An antibody Fv against a MarR family transcriptional regulator

A lysine in one of the target's loops was the most distinctive residue of this site, surrounded in the starting model by side chains and backbone from the antibody. The target was a DNA-binding MarR family transcriptional regulator, possibly just one domain of it, and the binder was an Fv with a heavy and a light chain. All structures and effects described here came from computation, and none was measured by experiment.

Target sequence: MPSSLLLLLKQAERRIELGLQPLLDEFGLSIEQWRVISVLHEEPGQPMSILAEAAVLPAASLTRHVDKLVERGLVLRRIHPDDKRRIVTALSSVGGTVADRIAAAQRDLEADLADYFQMEIHERSRSATPR

Starting design: VH: QVQLQESGPGLVKPSETLSLTCTVSGYSIKSYDAFGWIRQPPGKGLEWIGSIFVGGDTYYNPSLKTRVTISVDTSKNQFSLKLSSVTAADTAVYYCARIRIEDEDGDYYYSHAFDIWGQGTMVTVSS VL: QSALTQPPSASGSPGQSVTISCTGTSSDIGGYDFVSWYQQHPGKAPKLMIYEVSKRASGVPDRFSGSKSGNTASLTVSGLQAEDEADYYCSSVTDSNALVFGGGTKLTVL

The two are predicted to dock like this:
């Protein structure tokens, strides 16, 4: 078990990604594209700047991924309901269906990891010098 | 330099479908781009036909909505207009145009104004 | 045909100011800040002059200005020059995300 929180988080991220990989391959999605879809699944109609921050992607990378998701019909753009200057990004109905399947699998993986995180965080707090 | 150019038949018979293509040059169409079609009957004013937001919705003039289709083909860097069941009232100069976009820190803002226009193409509906 | 209302003509002498009005409703000009103005010389495509009520398009001189009050937008051309003789069209977005144009104003420089 890694002694640093950074390494623990990186290992947890990798375990989730490996567990999702069969579904991601089935849908032809990268983990980055899934991060975009998962943000939109929770909070539809996001501006690109908010989406970039939430999906943890550089702006140029986000634009490239959104373009590909639009071409595949998983993501679409709409005039913002309250501000006609803005186009916001949202899932299509097909994109929503894909997101439901992957999100369900991710919740299962995260549930399996929940006890692991609680045990490791609790162990690190007990072993670490108080700050 | 971005340029737009209309192409298509200059003469269309009544009851047939008017079909025009706008070729975009100077850059590749992006998912945040938006374009429109505007027409002008001889000696008359401008009439908005419709606008397409690439990767998003398409909006049409309510008076034409049942007869008009606008689409984008990003692989050909083109967008197009189809107007069905034409009559002499559809005789006009047809313009394609681009909607002005402002980029602020990766967010795109739309002015709903046409900042780049094609030269226009005359379409006559006649027997 | 749901057009914004413009006077069919306007005129002024060189050096003077001319104002062209564009009147709509609360569902277009009154409700949103997306008034645009286009200049069109005979046989040419329209050219964007003003967008978002008062912002000048690139390369448009400062003597062109836009404003609105209530349901009426205005284009003012100060320091009138011969090349300003053209047709001028306003446009606005509507509640349904459609666009509407005014009927056009022929500006004559005397």
């Amino acid at each position: 078990m890694p002694s640093s929180l950074l390494l623990l988080l990186k290992q947890a991220e990798r375990r989730i990604e490996l567990g999702l990989q069969p579904l991601l391959d089935e849908f032809g999605l990268s983990i980055e594209q899934w991060r975009v879809i998962s943000v939109l699944h929770e909070e539809p109609g996001q501006p690109m700047s908010i989406l970039a921050e939430a999906a943890v992607l550089p702006a140029a990378s986000l634009t490239r991924h959104v373009d590909k998701l639009v071409e595949r019909g998983l993501v679409l753009r709409r005039i913002h309901p309250d501000d006609k200057r803005r186009i916001v990004t949202a899932l299509s109905s097909v994109g929503g269906t894909v997101a439901d399947r992957i999100a369900a699998a991710q919740r299962d993986l995260e549930a399996d990891l929940a006890d692991y995180f609680q045990m490791e965080i609790h162990e690190r707090s007990r072993s670490a010098t108080p700050r | 330099q971005v340029q737009l150019q209309e192409s298509g038949p200059g003469l269309v018979k009544p009851s047939e479908t008017l079909s025009l293509t706008c070729t975009v040059s100077g850059y590749s169409i992006k998912s945040y781009d938006a374009f429109g079609w505007i027409r002008q009957p001889p000696g008359k004013g401008l009439e908005w036909i419709g606008s397409i937001f690439v990767g998003g919705d398409t909006y049409y003039n309510p008076s034409l909505k049942t007869r008009v289709t606008i689409s984008v083909d990003t692989s050909k860097n083109q967008f197009s207009l189809k107007l069905s069941s034409v009559t002499a009232a559809d005789t006009a100069v047809y313009y394609c145009a681009r909607i002005r976009i402002e980029d602020e820190d990766g967010d795109y803002y739309y002015s709903h104004a046409f900042d780049i226009w094609g030269q226009g193409t005359m379409v006559t509906v006649s027997s | 045909q749901s057009a914004l209302t413009q006077p069919p003509s306007a005129s002024g002498s060189p050096g003077q100011s001319v104002t062209i009005s564009c009147t709509g409703t609360s569902s277009d000009i009154g409700g949103y800040d997306f008034v645009s103005w286009y200049q069109q010389h005979p046989g040419k495509a329209p050219k964007l002059m003003i967008y978002e009520v008062s912002k000048r398009a690139s390369g448009v001189p400062d003597r062109f200005s836009g404003s609105k009050s209530g349901n009426t937008a205005s284009l003012t051309v100060s320091g009138l020059q011969a090349e300003d003789e053209a047709d001028y069209y306003c446009s606005s977005v509507t509640d349904s995300n459609a666009l509407v144009f005014g009927g056009g104003t022929k500006l004559t420089v005397l």

Numbering is sequential along each chain and follows no antibody scheme. Antibody residues are marked heavy or light, and unmarked residues belong to the target. The lysine, Lys84, shared its loop with Arg85 and Arg86 and faced mainly the light chain. The heavy chain reached the strand residues Arg77, Ile79 and Ile87 and the helical residues Met48, Ser49 and Asp67. Each design was built on the parent, meaning the best design up to that point, and compared with it.

Light Y32R, in CDR-L1, was predicted to be harmless. The tyrosine had rested against Lys84, and the arginine did likewise while bringing its own positive charge close. Elsewhere, light Glu52 gained a salt bridge to Arg85 and a few nonpolar contacts shifted, which may have offset any repulsion. The starting design remained the parent.

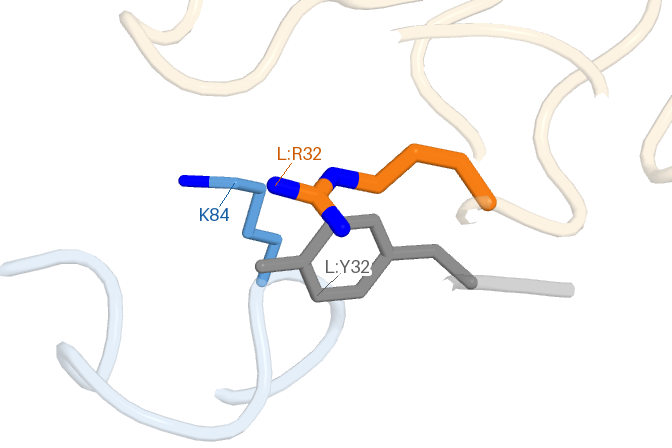
Light Y32R beside Lys84, with the old side chain in gray, the new one in orange and target residues in blue. Dashes in these pictures mark polar contacts in a single prediction; only those that persist from model to model count as bonds in the text.

Heavy D107L in CDR-H3, together with light T94E in CDR-L3, also came out as harmless in the prediction. The aspartate had hydrogen bonded to the backbone of Met48 and Ser49 and to the Ser49 side chain, whereas the leucine leaned on Pro47. Light position 94 lost its backbone hydrogen bond to Lys84. Either those bonds were dispensable or the new nonpolar contact made up for them. Neither replacement was kept.

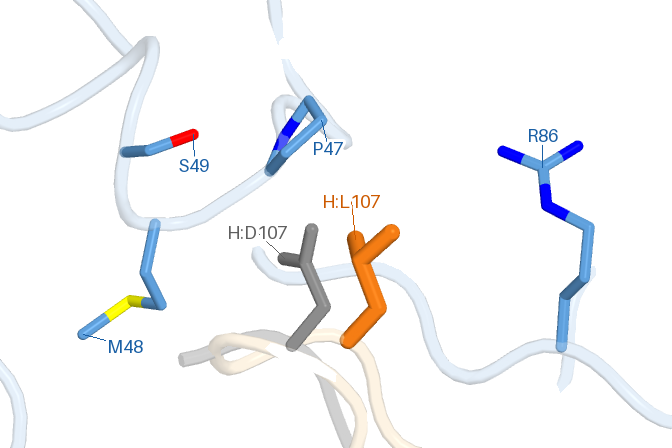
Heavy D107L with Pro47, Met48, Ser49 and Arg86.

With light Y32Q, the predicted effect was neutral and the parent stayed. Glutamine lay against Lys84 as tyrosine had. Since arginine had also served, the long lysine side chain apparently did not need an aromatic partner at this position.

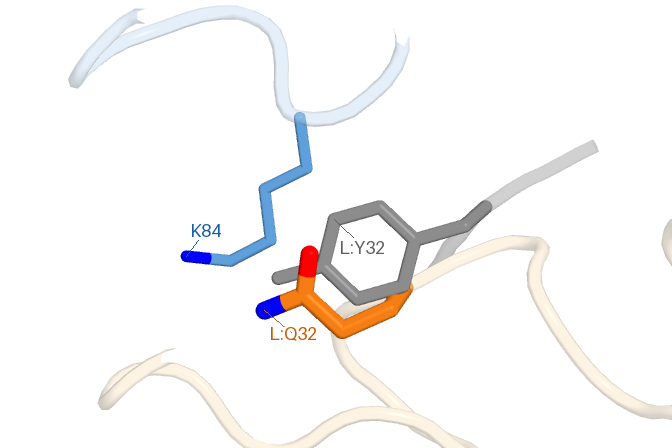
Light Y32Q next to Lys84.

Combining heavy G55F in CDR-H2 with light Y32I was predicted to be harmful. The glycine had formed a backbone-to-backbone hydrogen bond with Arg77, but the new complex was modelled too uncertainly for contacts to be read. A bulky ring could plausibly obstruct such a close approach to the strand, and light position 32 had tolerated other residues. The two replacements were not separated, however, and both were dropped.

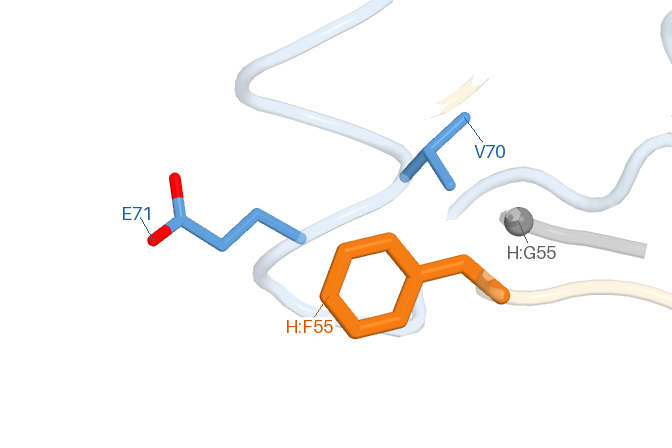
Heavy G55F with Val70 and Glu71.

Heavy G56Y, one position along CDR-H2, was harmful by prediction and was discarded. This glycine had only grazed Arg77, and with tyrosine there the model found no reliable binding arrangement. Glycine takes little space and allows backbone angles that other residues resist, so the loop may have depended on either property.

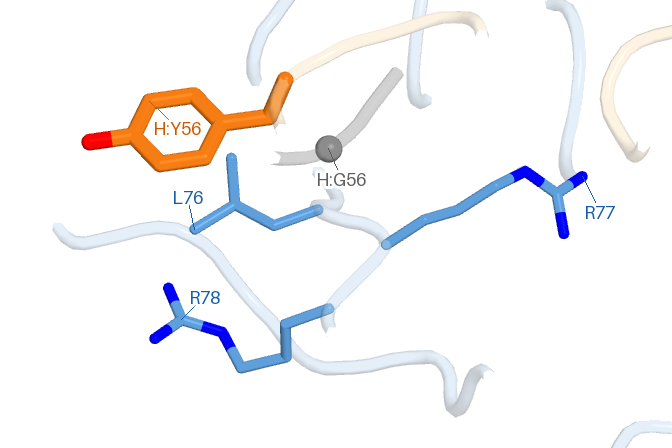
Heavy G56Y near Leu76, Arg77 and Arg78.

The prediction for light E52V, in CDR-L2, was that it would be harmless. The glutamate had been at the fringe of Arg85, and the valine made no lasting contact with the target. Some heavy chain contacts rearranged, but a negative charge here seemed to contribute little. The parent was unchanged.

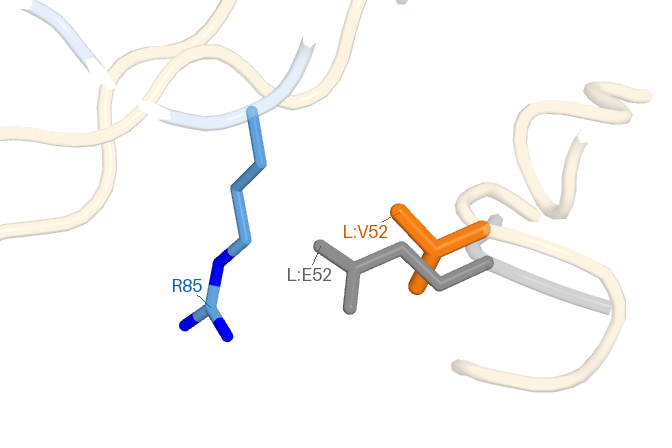
Light E52V with Arg85.

Heavy D105N, in CDR-H3, made no appreciable predicted difference and was not retained. The aspartate had merely brushed Ser49, and its neutral counterpart had no consistent partner, as would suit a position at the edge of the interface.

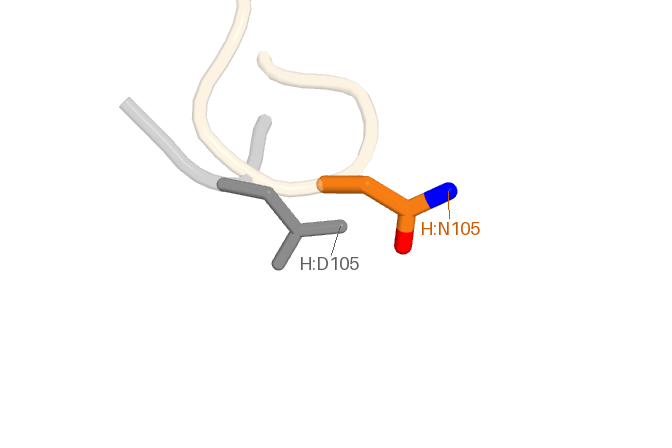
Heavy D105N, with no target residue near enough to be drawn.

The pair heavy Y110S in CDR-H3 and light N97G in CDR-L3 was predicted to be harmless. Serine kept both the backbone hydrogen bond to Arg85 and the contact with Ile87, so neither required the ring. Glycine gave up the asparagine's hydrogen bond to Lys84 and its contact with Ile79. Meanwhile heavy Ile101 reached Ile87, and heavy Tyr108 met Arg77 and bonded to the Ile87 backbone. Gains and losses may have cancelled, and the parent stayed.

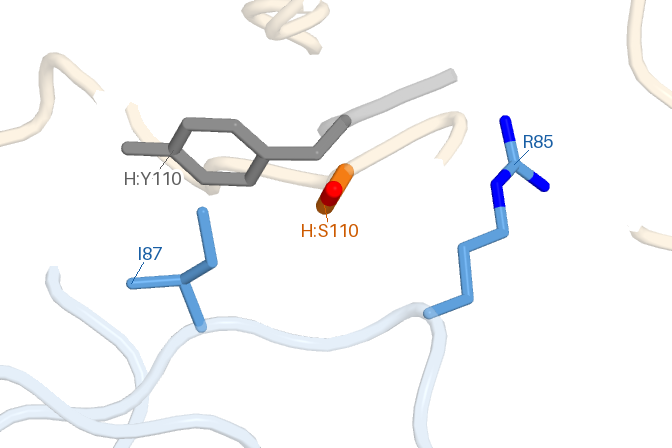
Heavy Y110S with Arg85 and Ile87.

Heavy Y32E in CDR-H1, made with heavy Y110N, was predicted to be helpful, and this design became the parent. At heavy position 32, a tyrosine that had hardly reached Arg77 gave way to a glutamate lying against it, a good match of charges despite the nearby Asp67. The asparagine preserved the backbone bond to Arg85 and the contact with Ile87. Heavy Ser31 gained contact with Val70, heavy Ile101 with Ile87, and heavy Tyr59 bonded to the Ile79 backbone, although heavy Gly55 lost its bond to Arg77. Better charge pairing and less crowding were both plausible causes, but neither replacement was tested alone.

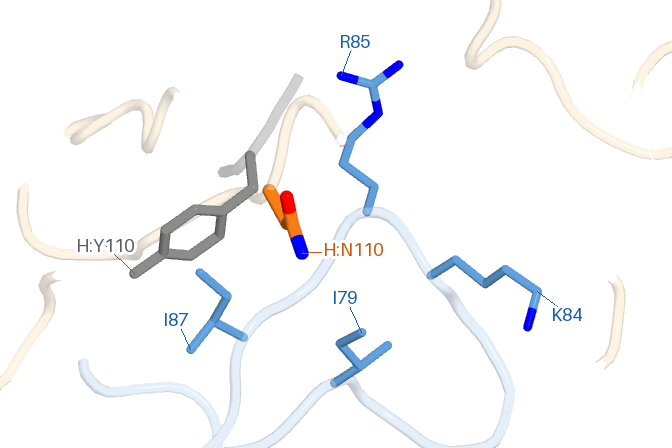
Heavy Y110N among Ile79, Lys84, Arg85 and Ile87.

On the new parent, heavy Y108D in CDR-H3 plus light T94P was computed to be harmful, and both were dropped. The tyrosine had spanned Met48, Arg77 and Ile87. Aspartate formed a salt bridge with Arg77 and kept its backbone bond and contact with Ile87, but no longer reached Met48. The proline retained the backbone bond to Lys84, while light Asn97 lost touch with Ile79. The salt bridge may have been a poor trade for a broad ring, though the rigid proline could also have been responsible.

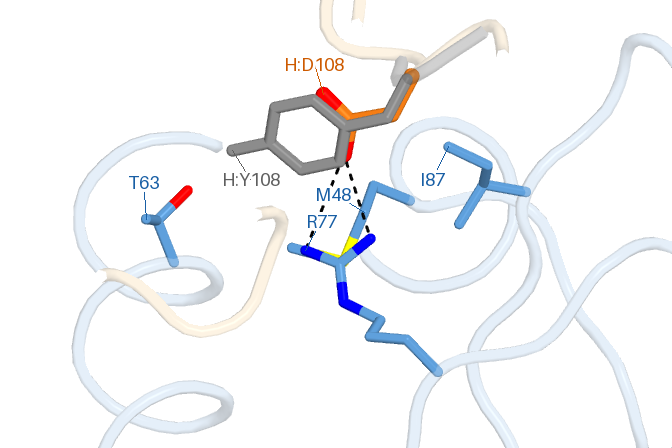
Heavy Y108D with Met48, Thr63, Arg77 and Ile87.

Light F34Y, in CDR-L1, was predicted to do harm and was not kept. Phenylalanine had lain against both Lys84 and Arg85, and tyrosine touched only Arg85. The added hydroxyl probably fitted poorly in a spot where the plain ring covered the hydrocarbon portions of both side chains.

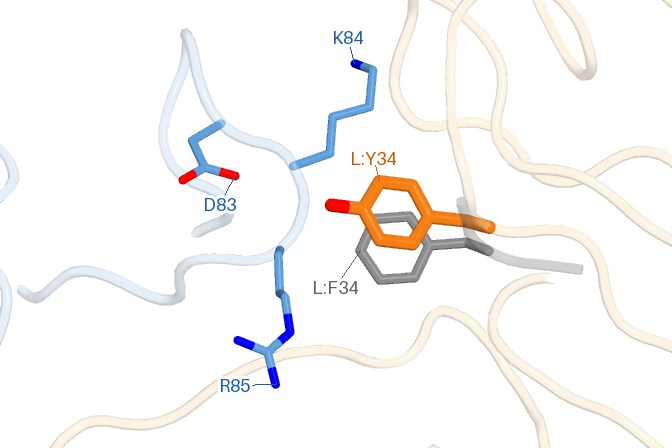
Light F34Y with Asp83, Lys84 and Arg85.

For heavy A34L, in CDR-H1, the predicted effect was helpful, and the replacement was carried forward. Neither residue made steady contact with the target, and heavy Ser31 actually lost some contact with Asp67 and a backbone bond to Arg77. The contacts therefore did not explain the gain. Leucine may have filled space within the antibody and steadied its loops.

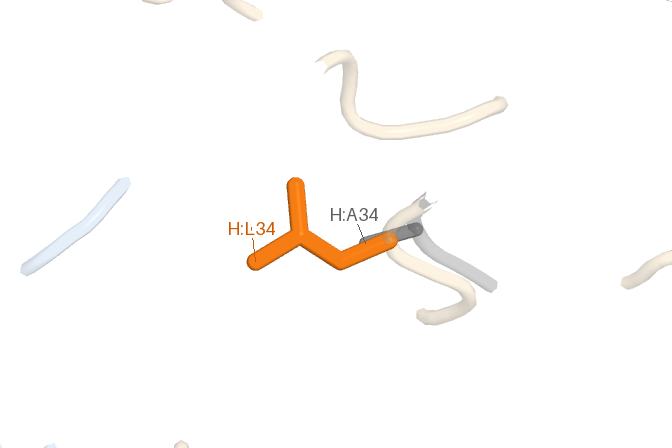
Heavy A34L, with no target residue within drawing range.

Heavy S111L in CDR-H3, paired with light A98V in CDR-L3, was predicted to be severely harmful. The serine had made no regular target contact, whereas leucine pressed against Ile79, Arg85 and Ile87. Light position 98 stayed clear of the target with either residue. Heavy Asp107 and heavy Tyr108 both lost Met48, and light Thr94 lost its bond to Lys84, suggesting that the loops had been displaced. The parent stayed.

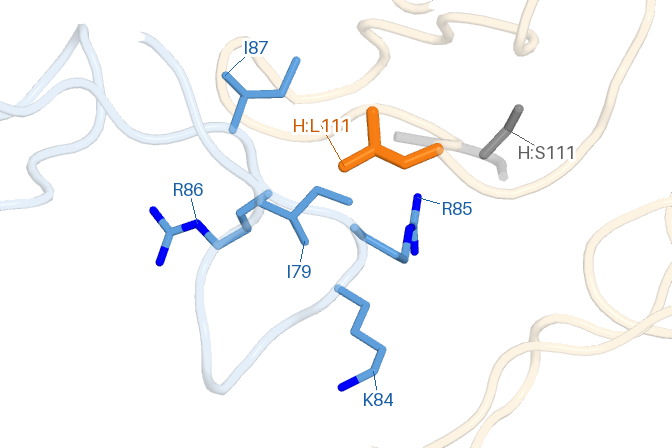
Heavy S111L with Ile79, Lys84, Arg85, Arg86 and Ile87.

Heavy Y108W was harmless according to the prediction. Tryptophan reproduced the tyrosine's contacts with Met48, Arg77 and Ile87, along with the backbone bond to Ile87. Either large aromatic residue seemed able to cover this patch, and the tyrosine was retained.

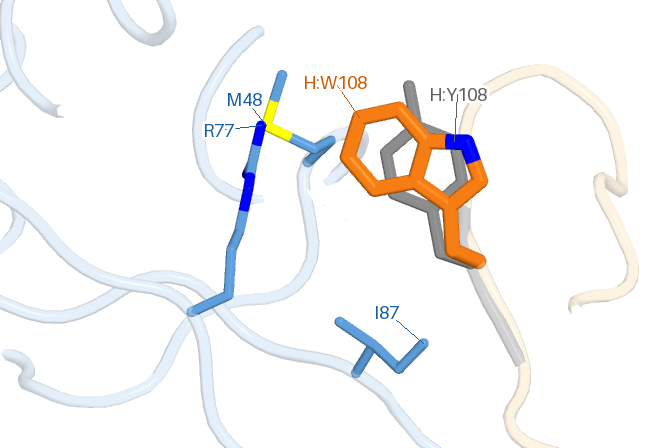
Heavy Y108W against Met48, Arg77 and Ile87.

Heavy S111L on its own was predicted to be very harmful and was discarded. Leucine again reached Ile79, Arg85 and Ile87. Heavy Asp107 lost its bond to Met48, and heavy Tyr108 moved from Met48 and Arg77 toward Arg85 and Arg86. This replacement was thus enough to account for the earlier large loss without light A98V. The leucine probably wedged CDR-H3 out of position, costing more than its new contacts supplied.

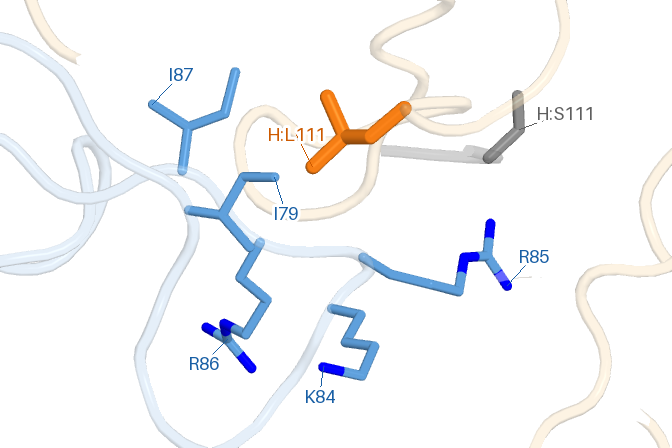
Heavy S111L near Ile79, Lys84, Arg85, Arg86 and Ile87.

The best design overall carried heavy Y32E, A34L and Y110N, with the light chain unaltered. It was predicted to be far better than the start, and its interface was modelled with moderate confidence. In that model, heavy Glu32 formed a salt bridge with Arg77 and heavy Asp57 formed one with Arg78, while the backbone bond from heavy Gly55 to Arg77 was present again.

Final design: VH: QVQLQESGPGLVKPSETLSLTCTVSGYSIKSEDLFGWIRQPPGKGLEWIGSIFVGGDTYYNPSLKTRVTISVDTSKNQFSLKLSSVTAADTAVYYCARIRIEDEDGDYYNSHAFDIWGQGTMVTVSS VL: QSALTQPPSASGSPGQSVTISCTGTSSDIGGYDFVSWYQQHPGKAPKLMIYEVSKRASGVPDRFSGSKSGNTASLTVSGLQAEDEADYYCSSVTDSNALVFGGGTKLTVL

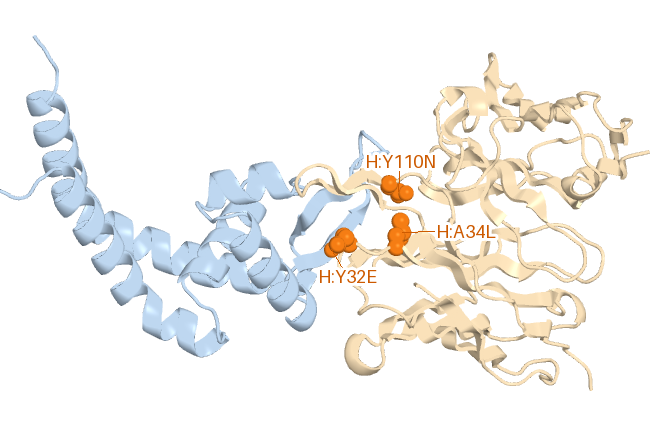
The whole final complex, with the target in pale blue, the binder in pale orange and the side chains that differ from the start as orange spheres.

Overall, the predictions favored a binder that met this basic site with backbone hydrogen bonds, aromatic rings and well-placed acidic groups. Lys84 was held by CDR-L3 and heavy His112, with phenylalanine preferred to tyrosine at light position 34 and more freedom at light position 32. CDR-H3 paired its backbone with Arg85 and Ile87 through heavy positions 110 and 108. A small polar residue sufficed at the former, and tyrosine or tryptophan suited the latter. Heavy Phe53 and heavy Tyr59 covered the strand around Ile79. Glutamate at heavy position 32, facing Arg77, was favored in combination with heavy Asn110, and leucine was favored at heavy position 34, away from the target. The predictions argued against bulk at heavy position 56 and possibly 55, and most strongly against leucine in place of the small heavy Ser111.